# Editing a nanobody against ribonuclease VapC

The target, ribonuclease VapC: MLYLLDTNSYIYLLSGTYPSLASRVAASDAGSIGMSAIVFAELAIGSANGKLPPIDVIDDILAATPLIAFDEVAARAYARVPFRRARFDRLLAAHALSIGAVVVTNNEADFADVPGLKIENWTKA

The starting nanobody, numbered sequentially along its chain: QVQLQESGGGLVQAGGSLRLSCAASGSIISDYIVTWYRQAPGKQREWVATMGRSGRLYYASSVEGRFTLSRDNAKNTVYLQMNSLKPEDTAVYYCNLLRRLNVYWGQGTQVTVSS

Computed backbone of the complex, before any changes:
């Protein structure tokens, strides 16, 4: 099973806010957690504005976490995601649908309106 | 097994200085990204500063120009020099080590800045 963590899940992992998230990441098979190019873009904007995480942290995560391109299949899947104003979560949902991945999020309501999307919350023990 | 110990916290008057230490055992600290966080009572952990594995340094805007990171490889220790301390710097300070998706935490050291 391929998992895509949302941006906040990376922030929570790095800050230690939810030990259950860290435990679940540590228990995951090598290569089963990917980083969506959409999440990378959101993290990189934050880093450029002096926010956590710094770019060196993002680059180190990518050494163990494949960066998954947002391609034509993902772009076509975006038409099936219910429209909300230009938000990174809408693009992440389309990306996950396009590759059959599970979105890992602590904000399940933000994704609950997306038909066919698999969602897991790793902040819950 | 990787373990961390923070030290150097204490009580200091506003405008004063402290140097915090993050000492590692069971691993080589220069193989990791080292990050300092702080947590005031009733607040979420706040990022303070990061030393990348290459030695590149990053600071939160609230501490930039006042706090300085350094590393002593012979002592397997990263330091956070905190100058011009303010009451709002009062918190428990934590260091962590990051390698890819693995994060290791220390137990924290209390810094209290009196006005």

All structures and binding outcomes here are model predictions, and experiments might show something different.

## Variant 1: Y58F and R100L

Binder Tyr58, in CDR2, lies against target Pro54, Ile55 and Asp56 and hydrogen-bonds to Asp56. Binder Arg100, in CDR3, touches target Ala63 and Ala64, while its backbone hydrogen-bonds to Asp60. In simulations of the complex, the Y58F and R100L variant is predicted to bind more favorably than the starting nanobody, so it becomes the parent sequence.

Both positions keep their contacts, apart from the bond made by the tyrosine hydroxyl. Binder Arg56 gains a salt bridge with target Asp56, and binder Leu101 reaches target Ala64 and Thr65. Leucine may suit the nonpolar alanine patch better than arginine, though neither edit is tested alone.

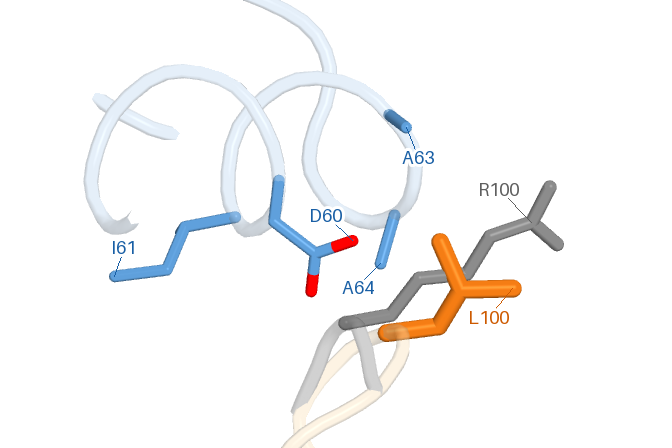
R100L, with the old side chain in gray, the new one in orange, and target Asp60, Ile61, Ala63 and Ala64 in blue. Throughout, dashed lines are the polar contacts of just the one model drawn; some don't hold up in repeat predictions, and the text doesn't count them.

## Variant 2: N102I

Binder Asn102, in CDR3, has no lasting contact with the target. After N102I, the binder is predicted to gain affinity over the parent sequence, and the edit is carried forward. Ile102 rests against target Ala26, so the gain probably comes from extending the loop's hydrophobic contact.

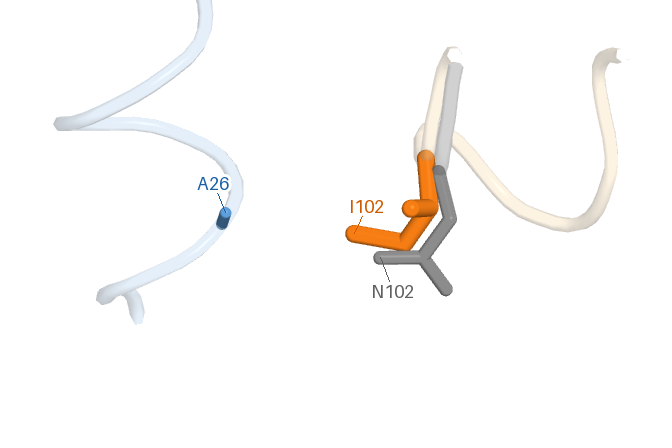
N102I beside target Ala26.

## Variant 3: G52M and L101N

Binder Gly52, in CDR2, only grazes target Asp56, whereas Leu101, in CDR3, nestles among target Val25, Ile61, Ala64 and Thr65. The G52M and L101N variant shows far poorer predicted binding and is dropped.

No reliable bound structure emerges. A polar amide would plausibly suit Leu101's largely nonpolar surroundings poorly, but methionine might also crowd CDR2.

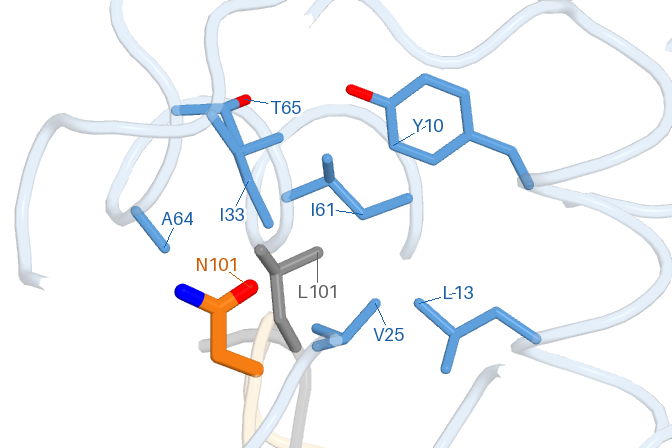
L101N, laid onto the parent sequence's pose, with target residues including Val25, Ile61, Ala64 and Thr65.

## Variant 4: G52S, F58V and R99F

Binder Gly52 sits near target Asp56, binder Phe58 covers target Pro54 through Asp56, and Arg99 of CDR3 forms a salt bridge with target Asp60. From what the model says, combining G52S, F58V and R99F likely diminishes binding greatly, so the parent sequence stays.

The model cannot place this binder with confidence. Losing a broad ring, losing a charge pair or adding a side chain at position 52 could each contribute.

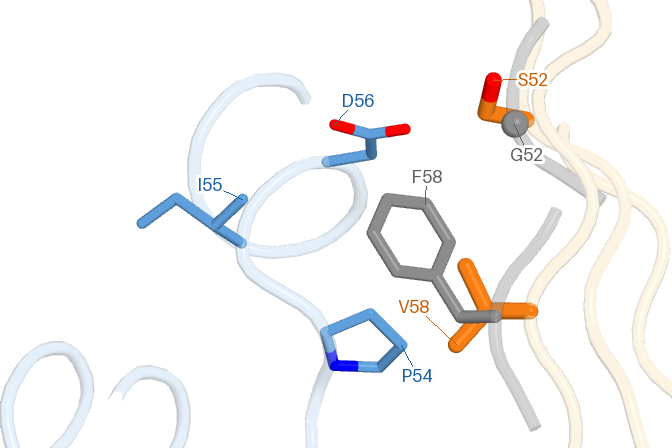
F58V and G52S with target Pro54, Ile55 and Asp56.

## Variant 5: I33V, R53K and L100V

Binder Ile33, in CDR1, contacts target Val57 and Asp60. Arg53 of CDR2 brushes that same aspartate, and binder Leu100 covers the alanine patch. If I33V, R53K and L100V go ahead, the parent sequence is expected to remain by far the better binder.

Lys53 forms a salt bridge with target Asp60, while binder Arg99 loses its own. Val33 no longer reaches target Val57, nor Val100 target Ala63. Binder Leu101 trades target Ala64 and Thr65 for the target's Tyr10 and Ile33. The shorter side chains may leave the interface less well filled.

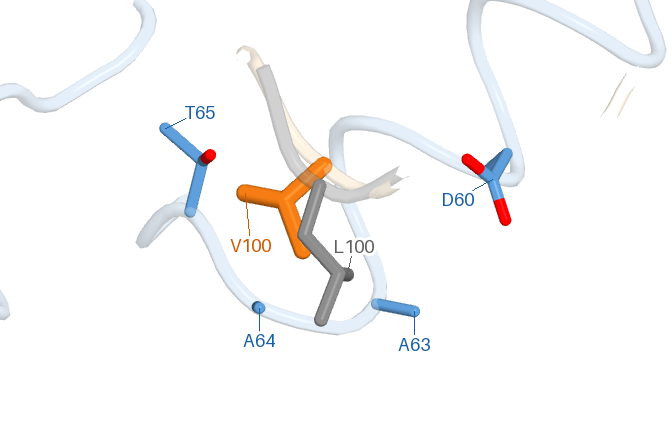
L100V with target Asp60, Ala63, Ala64 and Thr65.

## Variant 6: I33Y, L100H and V103R

These edits replace binder Ile33, against target Val57 and Asp60; binder Leu100, on the alanine patch; and Val103 of CDR3, which skims target Leu13. In simulations, the variant is predicted to bind much less favorably than the parent sequence and is set aside.

Its position on the target is uncertain. Bulkier, more polar side chains may fit these sites badly, but no single edit can be blamed.

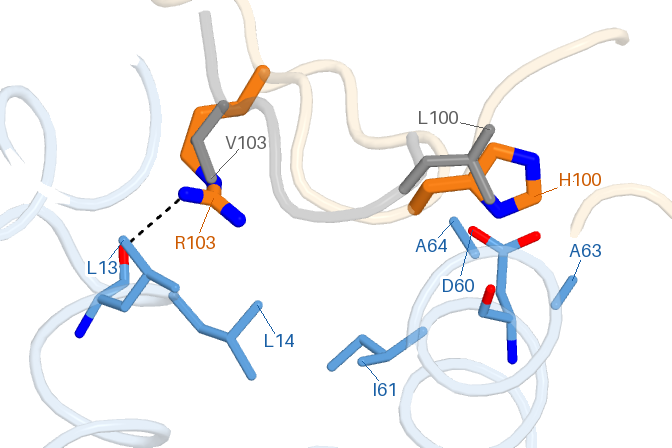
L100H and V103R with target residues including Leu13, Asp60, Ala63 and Ala64.

## Variant 7: F58Y and V103G

F58Y returns a hydroxyl to the binder ring lying over target Pro54 through Asp56, and V103G removes the side chain near target Leu13. After both edits, predicted affinity is about level with the parent sequence, which is retained.

Tyr58 again hydrogen-bonds to target Asp56, and Gly103 makes no stable contact. Binder Tyr37 loses target Leu52, and binder Asn96 loses its hydrogen bond to the backbone of target Leu14. The gain and losses may cancel.

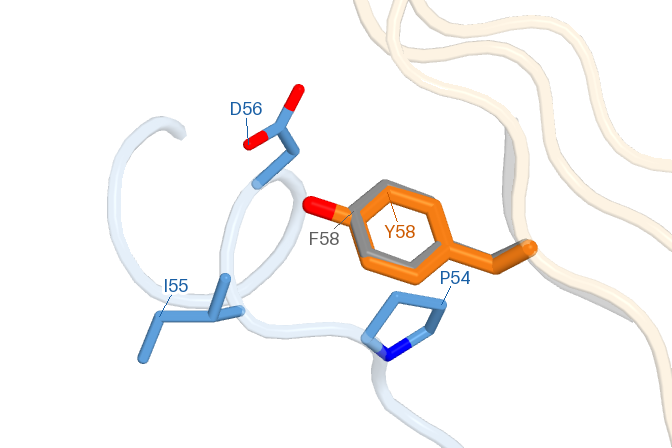
F58Y with target Pro54, Ile55 and Asp56.

## Variant 8: R53H and L98H

Binder Arg53 has only glancing contact with target Asp60, while Leu98 of CDR3 sits against target Leu14 and Val57. The R53H and L98H variant shows much poorer computed binding and is not kept.

His53 has no steady partner. His98 touches target Leu14 and Ile61 and hydrogen-bonds to the Leu14 backbone. The whole binder shifts, with its Ile33 leaving target Val57 and its Thr50 leaving target Pro54. A polar ring in this hydrophobic patch may cost more than the new bond repays.

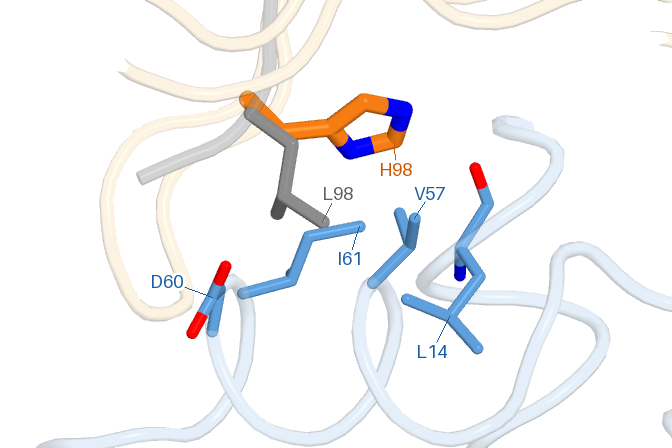
L98H with target Leu14, Val57, Asp60 and Ile61.

## Variant 9: R99K

Binder Arg99 pairs with target Asp60, and R99K keeps the positive charge on a shorter side chain. According to the model, the edit likely diminishes binding, so arginine stays.

Lys99 scarcely reaches the aspartate, and binder Arg53 takes up the salt bridge. Charge alone seems insufficient here: arginine's reach and broad guanidinium group probably matter too.

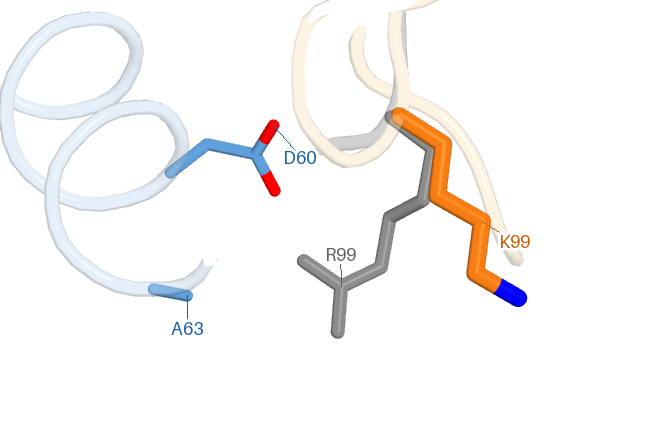
R99K with target Asp60 and Ala63.

## Variant 10: F58L

Binder Phe58 spreads across target Pro54, Ile55 and Asp56. If F58L goes ahead, the parent sequence is predicted to remain the better binder by a wide margin.

There is no dependable pose to inspect, but this lone edit shows that being hydrophobic is not enough at position 58. A flat aromatic ring probably fits against the target's proline in a way that branched leucine cannot.

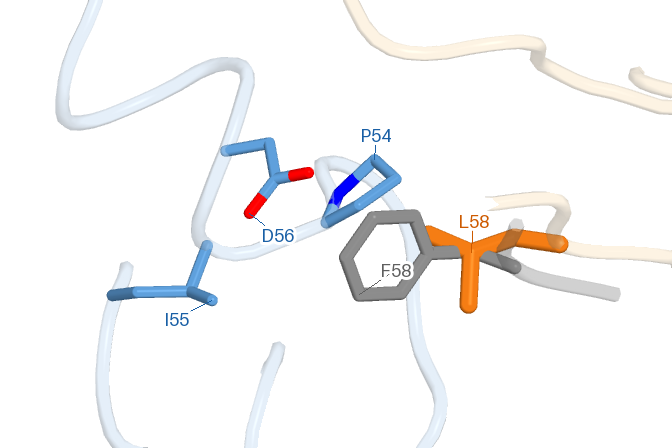
F58L with target Pro54, Ile55 and Asp56.

## Variant 11: T50L, G52A and R56L

In the binder's CDR2, Thr50 touches target Pro54, Gly52 lies near target Asp56, and Arg56 forms a salt bridge with that aspartate. In simulations, the T50L, G52A and R56L variant is predicted to bind far less favorably than the parent sequence and is discarded.

Leu50 adds contact with target Val57, but Ala52 has no partner and Leu56 cannot pair with a charge. Binder Trp47 also loses target Pro54, and binder Leu100 loses its backbone bond to target Asp60. Both the missing salt bridge and the added bulk could unsettle the fit.

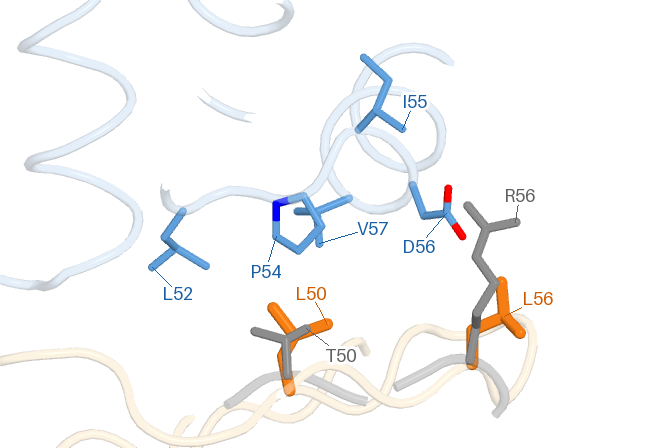
T50L and R56L with target residues including Pro54, Asp56 and Val57.

## Variant 12: R53M

Binder Arg53 only just meets target Asp60. After R53M, the binder is expected to roughly match the parent sequence in affinity, and the edit is not adopted. Met53 makes similarly faint contact, suggesting that this charge is dispensable while binder Arg99 serves the aspartate.

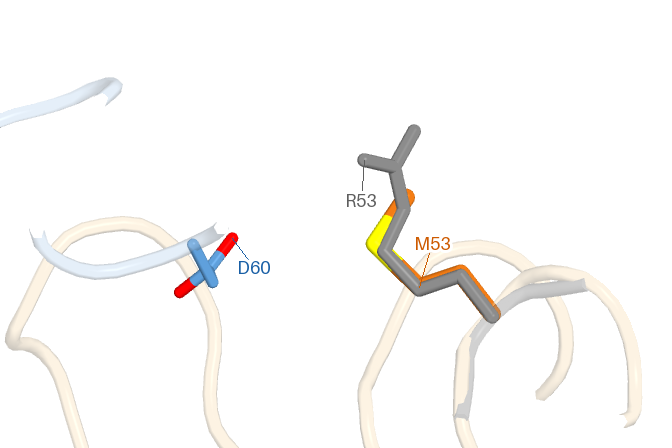
R53M beside target Asp60.

## Variant 13: F58Y and N96Y

Binder Phe58 covers target Pro54 through Asp56, and Asn96 of CDR3 hydrogen-bonds to the backbone of target Leu14. The F58Y and N96Y variant shows far poorer modelled binding and is dropped.

Tyr96 touches target Leu14, Ser15 and Gly16 and bonds to the Ser15 backbone, while binder Trp105 loses that serine. Tyr58 bonds to target Asp56 but loses Ile55. Since variant 7 tolerates F58Y, crowding by Tyr96 is the likelier cause, although the contacts, many of them new, do not explain so large a loss.

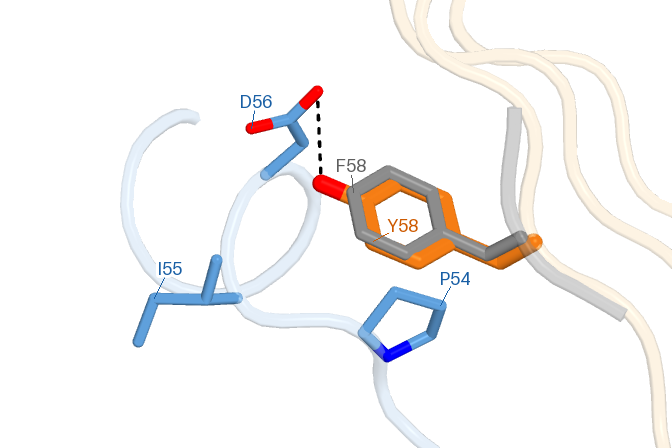
F58Y against target Pro54, Ile55 and Asp56.

## Variant 14: L100M and I102L

Binder Leu100 rests on target Ala63 and Ala64, and binder Ile102 on target Ala26. The model indicates that L100M with I102L likely weakens binding, so neither is kept.

Both new residues retain those partners, but binder Leu101, between them, loses target Ala64. Side-chain shape may therefore affect how this loop settles, even when its hydrophobic character is preserved.

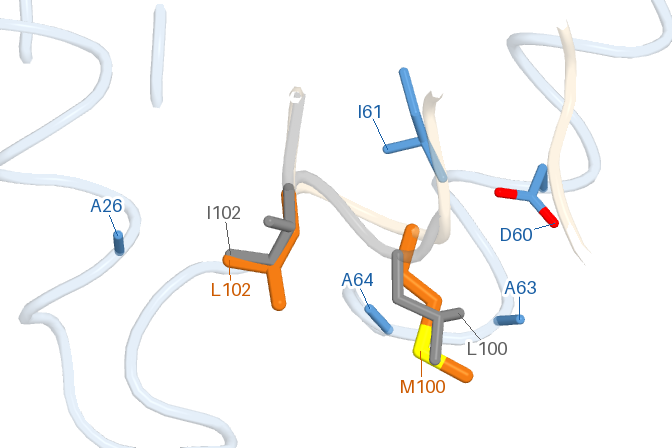
L100M and I102L with target residues including Ala26, Ala63 and Ala64.

## Variant 15: N96G, L98M and L100Y

In the binder's CDR3, Asn96 bonds to the target Leu14 backbone, Leu98 touches target Leu14 and Val57, and Leu100 covers the alanine patch. If N96G, L98M and L100Y go ahead, the parent sequence is expected to stay the better binder.

Gly96 gives up the hydrogen bond, and Met98 loses target Val57. Tyr100 adds packing against target Asp60, while binder Leu101 moves from target Ala64 and Thr65 to Tyr10. The lost contacts plausibly outweigh the new ones.

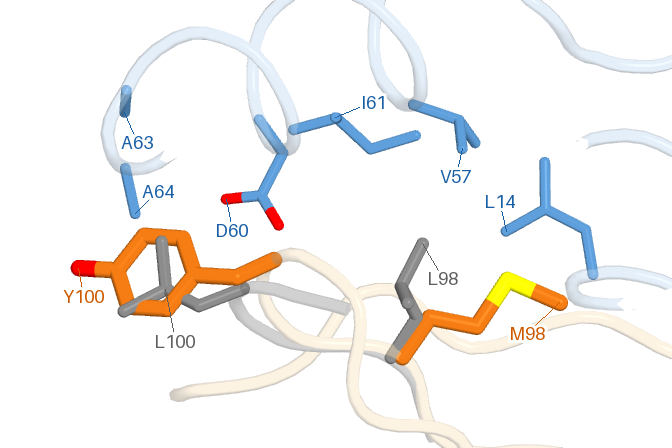
L100Y and L98M with target residues including Leu14, Val57, Asp60 and Ala64.

## Variant 16: S54K

Binder Ser54, in CDR2, lightly touches target Asp56. In simulations, the S54K variant is predicted to bind about as favorably as the parent sequence, which stays in place.

Lys54 finds no lasting partner, though binder Arg53 gains a salt bridge with target Asp60. Simply putting a positive charge near an acidic patch appears to add little.

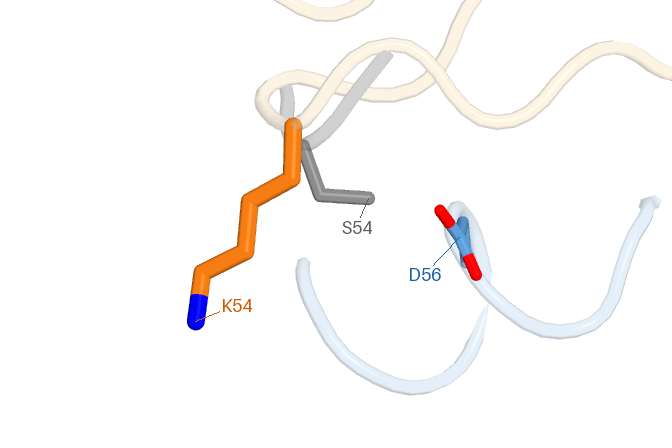
S54K beside target Asp56.

## Variant 17: F58Y, L98F and V103G

Binder Phe58 lies over target Pro54 through Asp56, binder Leu98 contacts target Leu14 and Val57, and binder Val103 skims target Leu13. After F58Y, L98F and V103G, the binder shows a predicted gain in affinity, and all three edits enter the parent sequence.

Phe98 keeps target Leu14 and exchanges Val57 for Ile61. Binder Tyr58 and Ser54 hydrogen-bond to target Asp56, Gly103 makes no stable contact, and the losses seen in variant 7 recur. That variant differs only in lacking L98F, so phenylalanine earns the credit in this background. Its larger nonpolar ring probably fills the space between target Leu14 and Ile61 better.

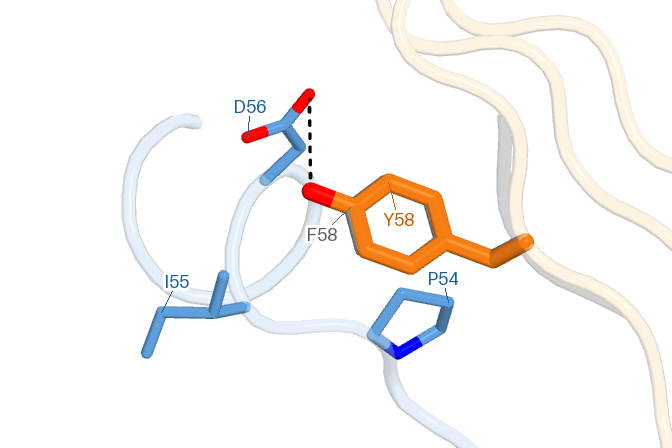
F58Y alongside target Pro54, Ile55 and Asp56.

## Variant 18: F98Y and L100R

Binder Phe98 touches target Leu14 and Ile61, and binder Leu100 spans target Ala63 and Ala64. From what the model says, F98Y with L100R likely diminishes binding, so the parent sequence stands.

Tyr98 keeps both partners, but Arg100 loses target Ala63. Binder Leu101 loses target Ala64, and binder Ser54 its bond to target Asp56. Both edits bring polar groups to nonpolar surfaces, and either could be responsible.

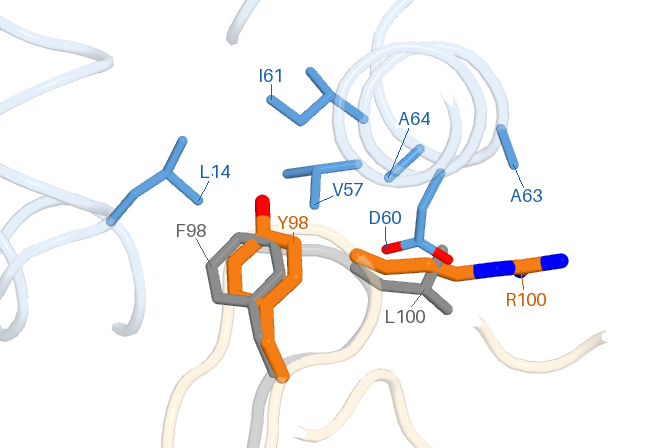
F98Y and L100R with target residues including Leu14, Ile61, Ala63 and Ala64.

## Variant 19: F98W

This edit enlarges the binder ring that sits against target Leu14 and Ile61. The F98W variant shows essentially unchanged predicted binding, so phenylalanine is retained.

Trp98 keeps those contacts, reaches target Leu13 and hydrogen-bonds to target Asp60, while binder Ser54 loses its bond to target Asp56. The site seems to accept a larger ring without rewarding it.

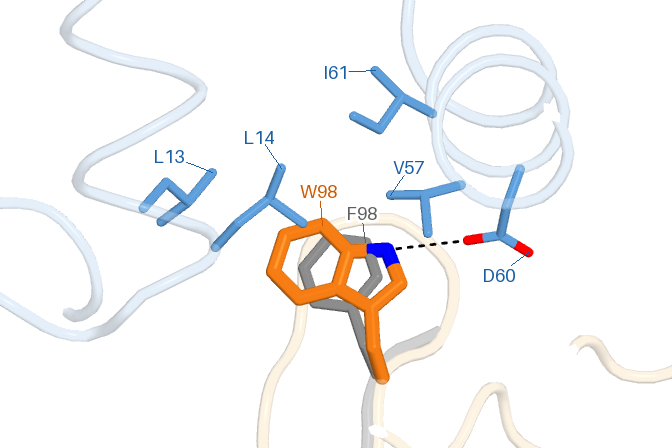
F98W with target Leu13, Leu14, Val57, Asp60 and Ile61.

## The final design

Variant 17 is the best overall and is predicted to bind far better than the starting nanobody, with a confidently modelled interface. It carries L98F, R100L, N102I and V103G, all in CDR3, while position 58 has returned to tyrosine.

Final sequence: QVQLQESGGGLVQAGGSLRLSCAASGSIISDYIVTWYRQAPGKQREWVATMGRSGRLYYASSVEGRFTLSRDNAKNTVYLQMNSLKPEDTAVYYCNLFRLLIGYWGQGTQVTVSS

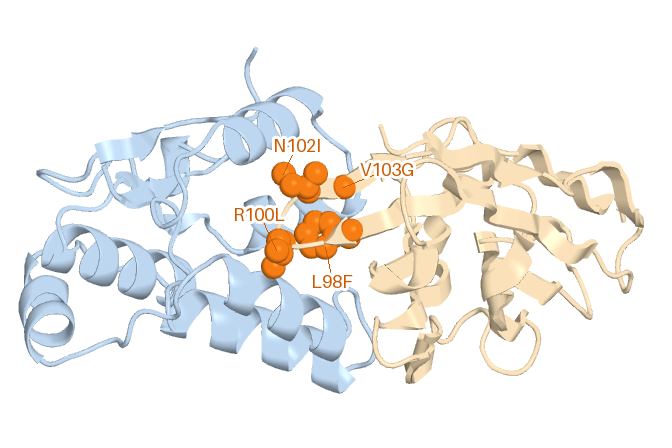
The final complex, with the target in pale blue, the binder in pale orange and side chains that differ from the start as orange spheres.

## What VapC wants from a binder

The predictions favor a hydrophobic CDR3. Binder Phe98 meets target Leu14 and Ile61, and tryptophan serves about as well. Binder Leu100 covers target Ala63 and Ala64, binder Leu101 sits among target Leu13, Val25, Ile61, Ala64 and Thr65, and binder Ile102 reaches target Ala26.

They also favor arginine at binder position 99 to pair with target Asp60, and tyrosine or phenylalanine at position 58 to cover target Pro54 through Asp56. The binder's Ile33 and Thr50 add packing. Its framework residues Tyr37, Arg45, Trp47 and Trp105 contact the target around Ser15 and Leu52, though no variant tests them. Binder positions 53 and 54 each tolerate a change in charge.

The clearest things to avoid, by these predictions, are leucine at binder position 58 and lysine at 99. Combined edits also caution, less directly, against polar side chains at 98, 100 and 101, a bulky ring at 96, and replacing binder Arg56. New contacts alone do not ensure better predicted binding, so judge each edit also by what its neighbors lose.